Client: The target is a CBS domain-containing protein from Streptomyces, with this sequence: MTPVQTRSDHPSTPPTADPHVWADMTVEVALAVMHGARTARLIILDADGRRTGLVTRTQLTGFRASPAYTDRARLSELSPAQAAPRP

The binder is a nanobody, starting as: QVQLQESGGGLVQAGDSLRLSCAASGRTSSIYIVGWFRQAPGKEREFVAGIFWSSGEPHYADFVKGRFTISRDNVKNTVYLQMNSLKPEDTAVYYCAAIVRYIVGGSDRYYSYWGQGTQVTVSS

In silico complex, binder last:
Amino acid sequence: MTPVQTRSDHPSTPPTADPHVWADMTVEVALAVMHGARTARLIILDADGRRTGLVTRTQLTGFRASPAYTDRARLSELSPAQAAPRP
Amino acid sequence: QVQLQESGGGLVQAGDSLRLSCAASGRTSSIYIVGWFRQAPGKEREFVAGIFWSSGEPHYADFVKGRFTISRDNVKNTVYLQMNSLKPEDTAVYYCAAIVRYIVGGSDRYYSYWGQGTQVTVSS
């Protein structure tokens, strides 16, 4: 028997998953994706499609403010992988 | 499940234009985003441009500075990269890649697929 998984949300607001992007994408592109999707979080994939992390708008805007930042900075360069990858 | 075939690379002179094509086949209804990447010898692969499949919304790395345009042909399942005002530093192997989204048991799953690459060489 499966317990109730979640309360249903109001029907007018369907759930939206966080967008998935490549780690090779840049911080500037990631911020643009967040803006277009109206989200503050992205899921990061490696070249094989494995999830390697999650970034937030706050993390990206903080990194943009750093002295070493350039508009070529990639998501793979921002955060060390803090959580262990899934198996 | 999705196969990607690049074409349109070649040798051109600085200032020329070139259009790359990425033809997608297989389960193309599940494509989430298609992108172009490039890798020059001795350098790391870098994102060039991407287009979200459902919205058609394009995104560009800042270094293309309006010189490149990504687009999709809705009938042919083909993504194009129009490259104008080419410079020697644009010399690289260009790869097409896709993220595909499947819903399995109520959960989203995402997979990446890559083409074999097409060489672009820009002589001065």

How does it sit?

Consultant: The structures and outcomes here all come from computation, and none has been checked by experiment. Numbering runs sequentially along each chain, with no antibody scheme.

The nanobody uses both loops and framework. Its Ile33, Phe37, Ala97 and Ile99 gather around target Trp22, on a strand, and its Ser112 hydrogen-bonds to that tryptophan. Binder Tyr32 and Tyr110 rest against target His20, while Phe47, Phe52 and His59 cover a target helix bearing Val29, Ala32 and Val33. Framework Glu44, Arg45 and Glu46 form salt bridges with target Arg74, Asp24 and Arg72, respectively.

Client: What does Ile99→Leu do in CDR3?

Consultant: It is predicted to improve binding, so this mutant becomes the parent sequence. Leucine keeps isoleucine's contacts with target Trp22 and Leu45 but gives up Val21. Binder Tyr110 gains a hydrogen bond to target His20, Ser112 gains one to the target's Ala47 backbone, and Ile33 reaches target Met25. Moving the branch outward may let these neighbors settle better.

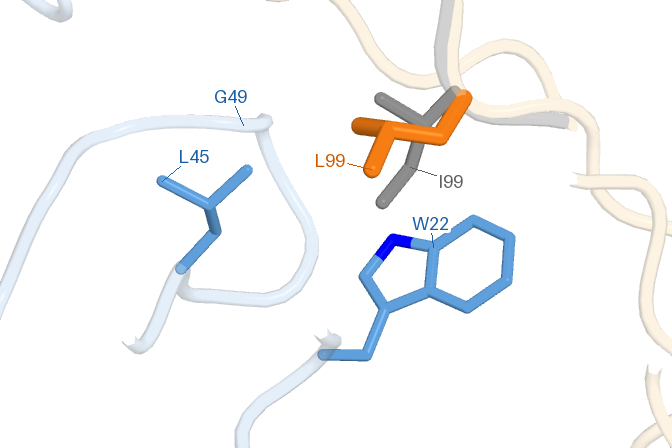
Ile99→Leu beside target Trp22, Leu45 and Gly49, with the old side chain gray, the new one orange and target residues blue. In every panel, a dashed line is a polar contact in that particular model; the discussion ignores those that don't recur across predictions.

Client: And Tyr32→Phe in CDR1?

Consultant: That is predicted to destabilize the complex severely. Tyrosine lies against target His20 and hydrogen-bonds to its backbone, whereas the mutant cannot be placed reliably on the target. Only the hydroxyl is removed, which suggests that it anchors this loop.

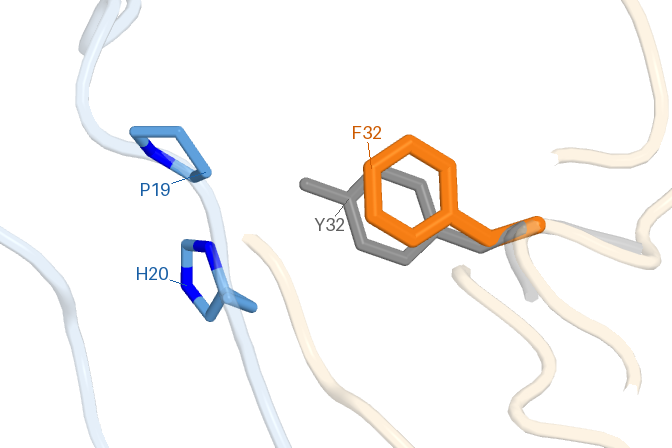
Tyr32→Phe near target Pro19 and His20.

Client: How about Leu99→Arg + Ser112→Gln, both in CDR3?

Consultant: Affinity is expected to be greatly reduced. No dependable binding arrangement emerges to replace leucine's packing on target Trp22 and Leu45, or serine's hydrogen bonds to Trp22 and Ala47. A charge in a hydrophobic patch could be responsible, as could glutamine's length, but the pair cannot separate them.

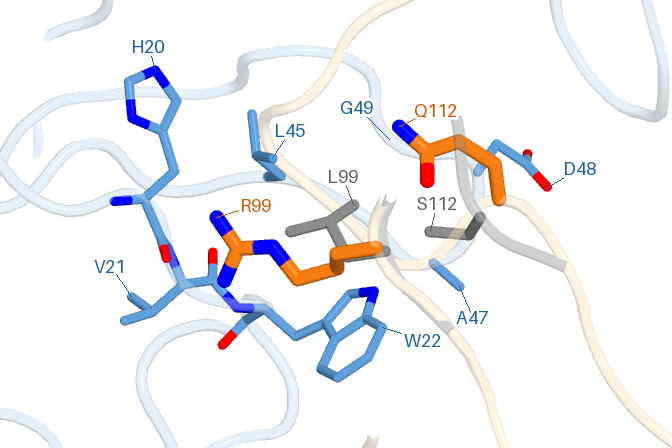
Leu99→Arg + Ser112→Gln amid target Trp22, Leu45, Ala47 and Asp48.

Client: What about Ser112→Asn alone?

Consultant: It is predicted to impair binding heavily. Asparagine touches target Trp22 and Leu45 but makes neither of serine's hydrogen bonds. The nanobody shifts, and its Trp114 loses a hydrogen bond to the target's Ala47 backbone. Although polar, the larger amide apparently cannot reproduce the hydroxyl's geometry.

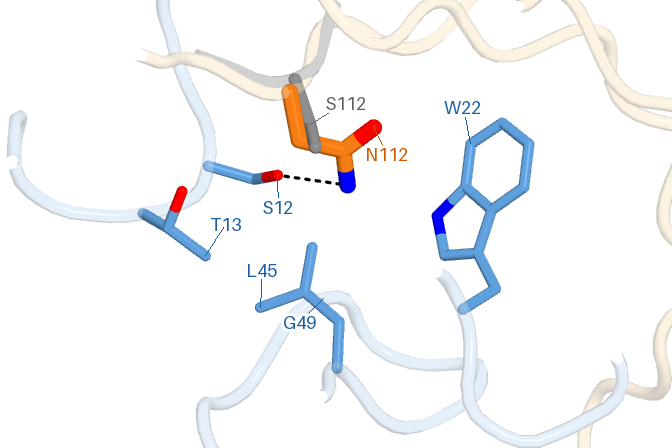
Ser112→Asn with target Trp22, Leu45 and Gly49.

Client: How does Tyr32→Thr + Glu57→Met fare?

Consultant: This mutant is predicted to diminish binding sharply. Threonine keeps a hydroxyl but is probably too short, as it loses the hold on target His20. In CDR2, methionine settles against target Gly36, which glutamate only grazes. The binder's Ile33 also leaves target Met25, and its Trp114 loses the bond to Ala47. The earlier phenylalanine result makes position 32 a suspect, without clearing methionine.

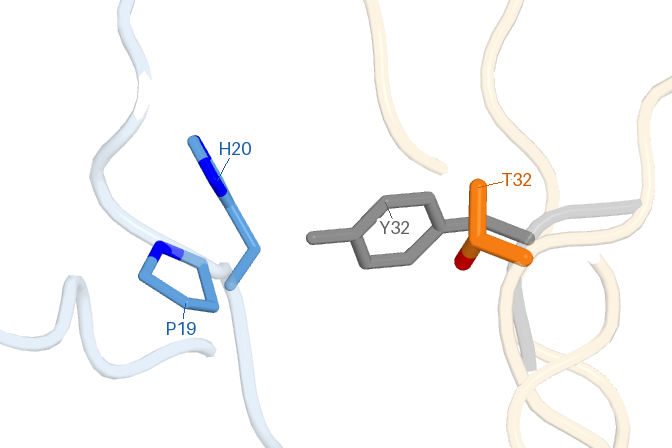
Tyr32→Thr beside target Pro19 and His20.

Client: And Phe52→Tyr in CDR2?

Consultant: The replacement is expected to enhance affinity and joins the parent sequence. The ring stays against target Val33, and the residue now hydrogen-bonds to the target's His20 backbone. Linking helix and strand this way seems to outweigh two lost contacts, binder Ile33 with target Met25 and binder Asp62 with target Glu28.

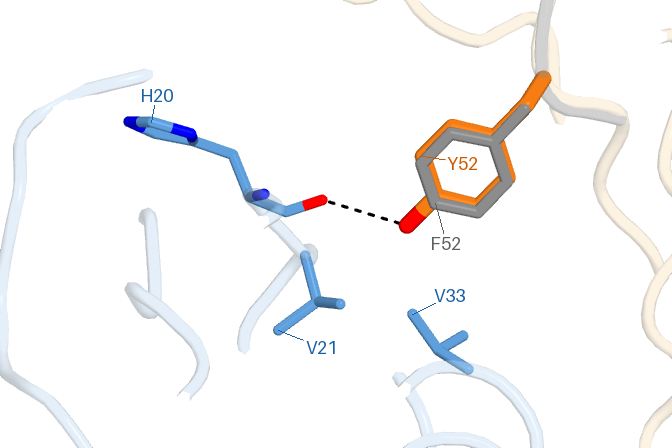
Phe52→Tyr among target His20, Val21 and Val33.

Client: What happens with Ser112→Gly?

Consultant: The complex is predicted to be strongly destabilized. Serine bonds to target Trp22 and Ala47 and leans on Asp48, while the glycine mutant finds no convincing position on the target. Smallness is apparently not enough: glycine removes the hydroxyl and may also loosen the loop.

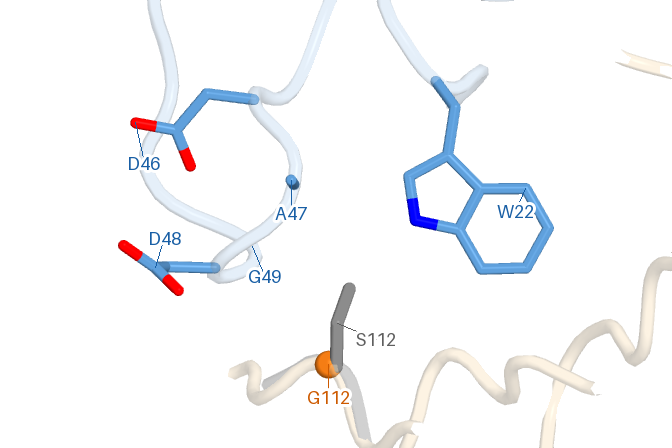
Ser112→Gly facing target Trp22 and the Asp46 to Gly49 loop.

Client: And next door, Tyr111→Asp?

Consultant: Predicted binding is essentially unchanged, so the parent sequence stays. Tyrosine only brushes target Asp48 and Gly49, whereas aspartate forms a salt bridge with target Arg50. At the rim of an interface, water competes for both charges, which may explain why the bridge adds so little.

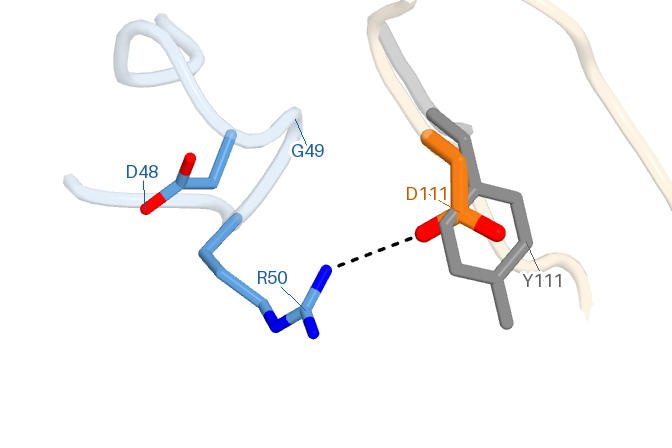
Tyr111→Asp near target Asp48, Gly49 and Arg50.

Client: What does Ala97→Gly do in CDR3?

Consultant: It is expected to reduce affinity drastically. Alanine's methyl group sits against target Trp22, and with glycine the nanobody's placement becomes uncertain. Deleting it plausibly leaves a gap beside the tryptophan and makes the base of the loop more flexible.

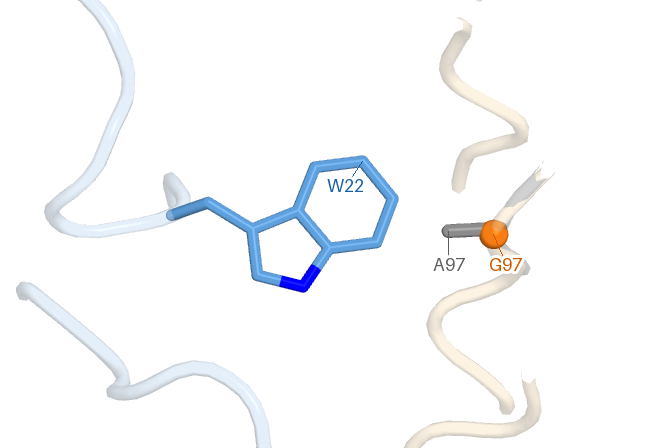
Ala97→Gly next to target Trp22.

Client: What about Tyr52→Phe + Glu57→Ser?

Consultant: Together they are predicted to impair binding. Phenylalanine still covers target Val33 but drops the bond to the His20 backbone, although binder Ile33 regains target Met25. Serine lacks even glutamate's faint contact with target Ala32 and Gly36. The result agrees with the earlier benefit of Tyr52, though serine may contribute.

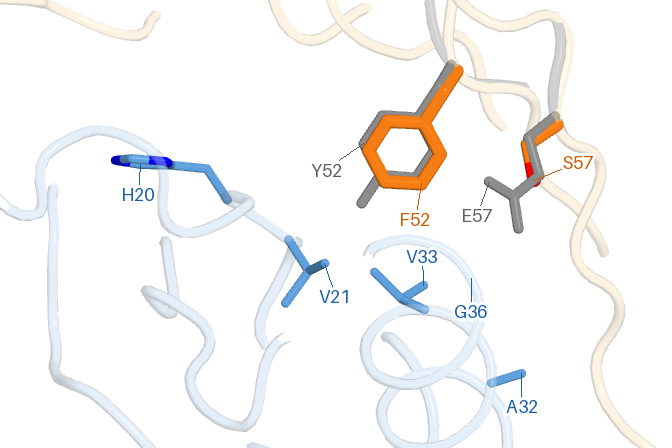
Tyr52→Phe + Glu57→Ser with target His20, Ala32, Val33 and Gly36.

Client: How does Ile33→Leu in CDR1 turn out?

Consultant: Leucine is predicted to boost binding and enters the parent sequence. Both isomers press on target Trp22, so the differences appear elsewhere: binder Ser112 adds a hydrogen bond to the target's Gly49 backbone, and binder Asp62 meets target Glu28 again. A subtly better seating around the tryptophan is a reasonable inference.

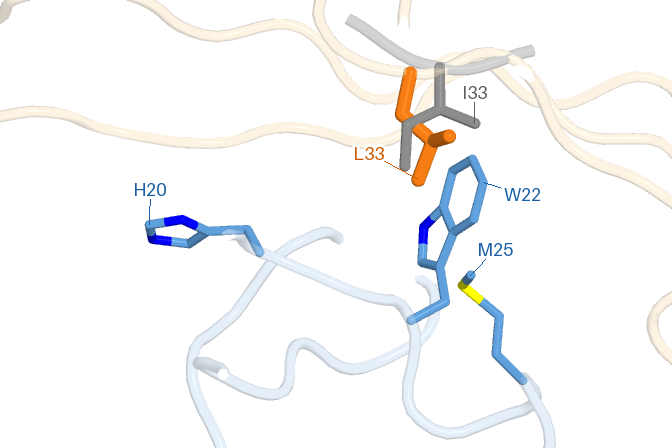
Ile33→Leu beside target His20, Trp22 and Met25.

Client: And Glu57→Tyr?

Consultant: That is predicted to diminish binding substantially. In the current parent sequence, glutamate rests on target Gly36, which tyrosine hardly reaches. The rigid ring may suit this part of the helix poorly, but one weakened contact does not explain so large a drop.

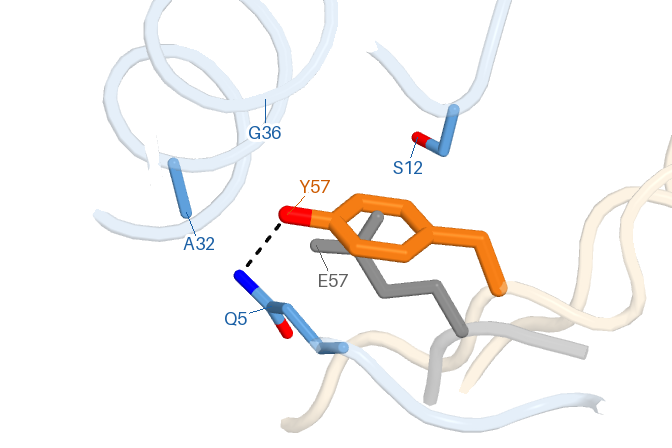
Glu57→Tyr near target Ala32 and Gly36.

Client: What about Ser112→Thr?

Consultant: Affinity is expected to stay about level, and serine is kept. Threonine preserves the hydrogen bonds to target Trp22 and the backbones of Ala47 and Asp48, and adds packing on Trp22 and Ala47. However, the bond to target Gly49 disappears, as does binder Trp114's packing on Ala47. Set beside asparagine and glycine, this suggests the site needs a hydroxyl on a short side chain.

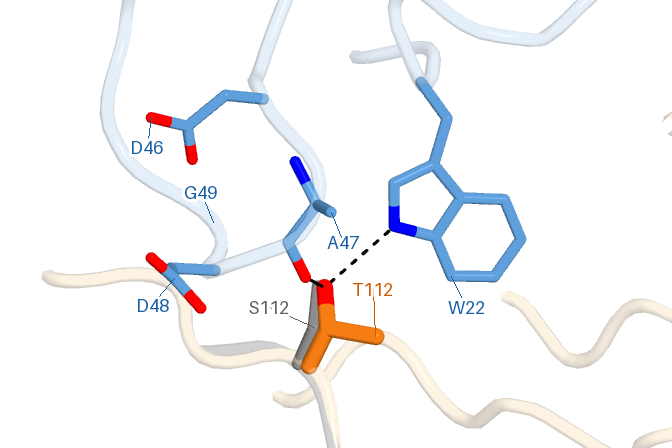
Ser112→Thr with target Trp22 and the Asp46 to Gly49 loop.

Client: How does Tyr111→Asp fare in this parent sequence?

Consultant: Predicted binding again hardly moves, and tyrosine remains. Where tyrosine skims target Asp48 and Gly49, aspartate skims only Asp48, this time without bridging to Arg50. The same outcome with and without that salt bridge suggests it matters little.

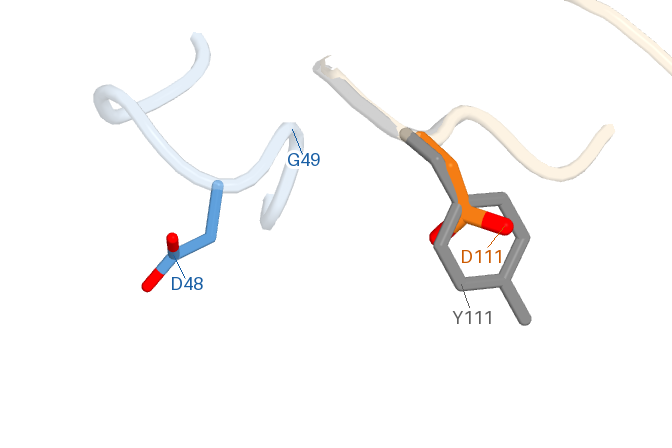
Tyr111→Asp beside target Asp48 and Gly49.

Client: And Val34→Leu + Leu99→Tyr?

Consultant: The pair is predicted to destabilize the complex markedly. In the parent sequence, CDR1's Val34 scarcely meets target Trp22, while Leu99 fits against Trp22 and Leu45. The mutant has no trustworthy placement. Tyrosine might crowd that patch, or the larger residue at 34 might disturb the nanobody's own packing, and neither is isolated here.

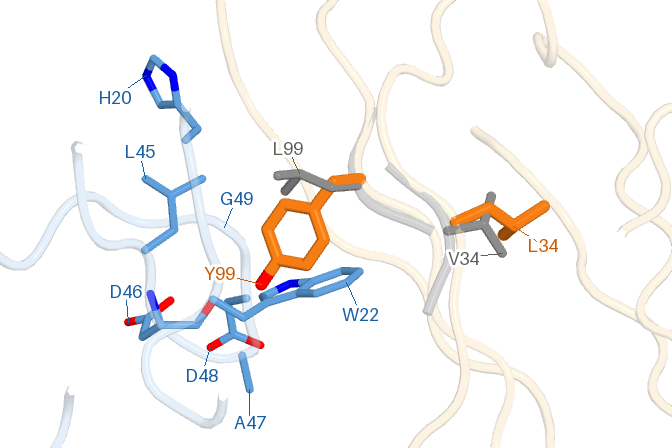
Val34→Leu + Leu99→Tyr around target His20, Trp22 and Leu45.

Client: What do Pro58→Thr + Ala98→Tyr do?

Consultant: They are predicted to stabilize the complex, and both pass into the parent sequence. Position 58, in CDR2, has no lasting target contact with either residue, and position 98, in CDR3, only grazes target Trp22 before and after. The contacts therefore leave the gain unexplained. Loop shape may be involved, but neither replacement can be credited alone.

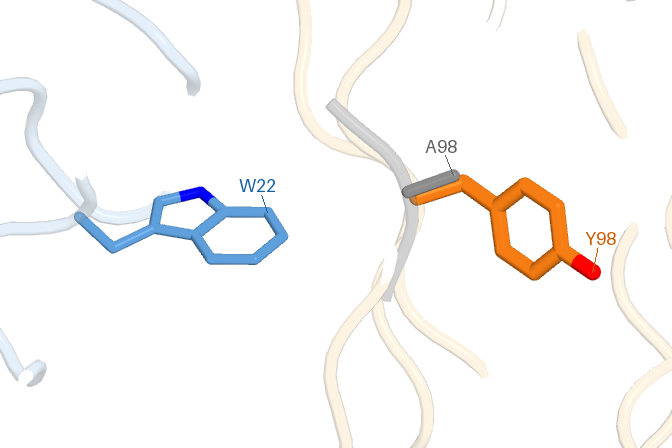
Ala98→Tyr near target Trp22.

Client: And Tyr111→Thr?

Consultant: It is expected to leave affinity much as it is, so the parent sequence stands. Tyrosine's light touch on target Asp48 and Gly49 becomes a light touch on Asp48 alone. Aromatic, acidic and small polar side chains all perform similarly here, probably because they lie at the edge of the interface.

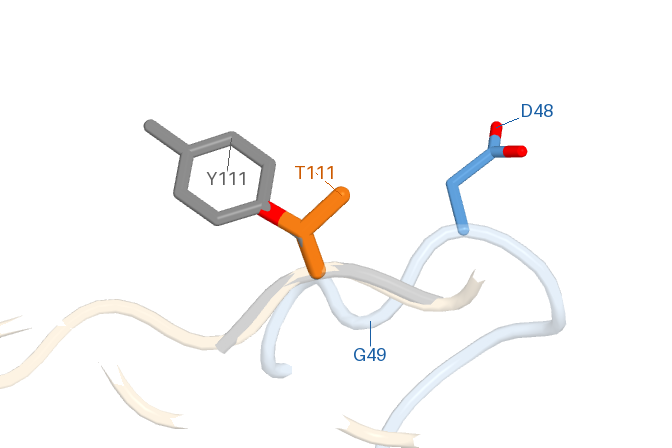
Tyr111→Thr by target Asp48 and Gly49.

Client: Which design comes out best overall?

Consultant: The one carrying Ile33→Leu + Phe52→Tyr + Pro58→Thr + Ala98→Tyr + Ile99→Leu. It is predicted to bind far better than the starting nanobody, and its interface is modelled with confidence.

Its sequence is: QVQLQESGGGLVQAGDSLRLSCAASGRTSSIYLVGWFRQAPGKEREFVAGIYWSSGETHYADFVKGRFTISRDNVKNTVYLQMNSLKPEDTAVYYCAYLVRYIVGGSDRYYSYWGQGTQVTVSS

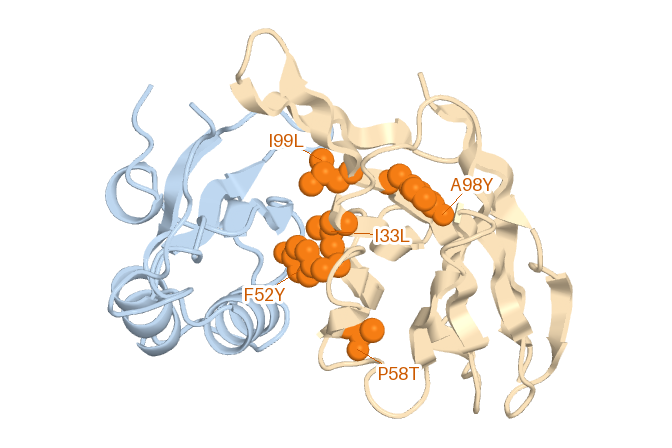
The whole final complex, with the target pale blue, the binder pale orange and side chains that differ from the start as orange spheres.

Client: So what does this target want from a binder?

Consultant: The predictions favor a close hydrophobic fit around target Trp22, with leucines at binder positions 33 and 99 and alanine's methyl at 97. They also favor well-placed hydroxyls: binder Tyr32 and Tyr52 reaching the target's His20 backbone, and serine or threonine at 112 engaging Trp22 and the loop around Ala47. The framework's aromatic contacts and salt bridges persist, though no mutant probes them. Binder Thr58 and Tyr98 are favored as a pair, and position 111 is tolerant.

The predictions argue against removing those hydroxyls, placing glycine at 97 or 112, or introducing asparagine at 112 or tyrosine at 57. Arginine and tyrosine at 99 also look risky, although each appears only alongside another replacement.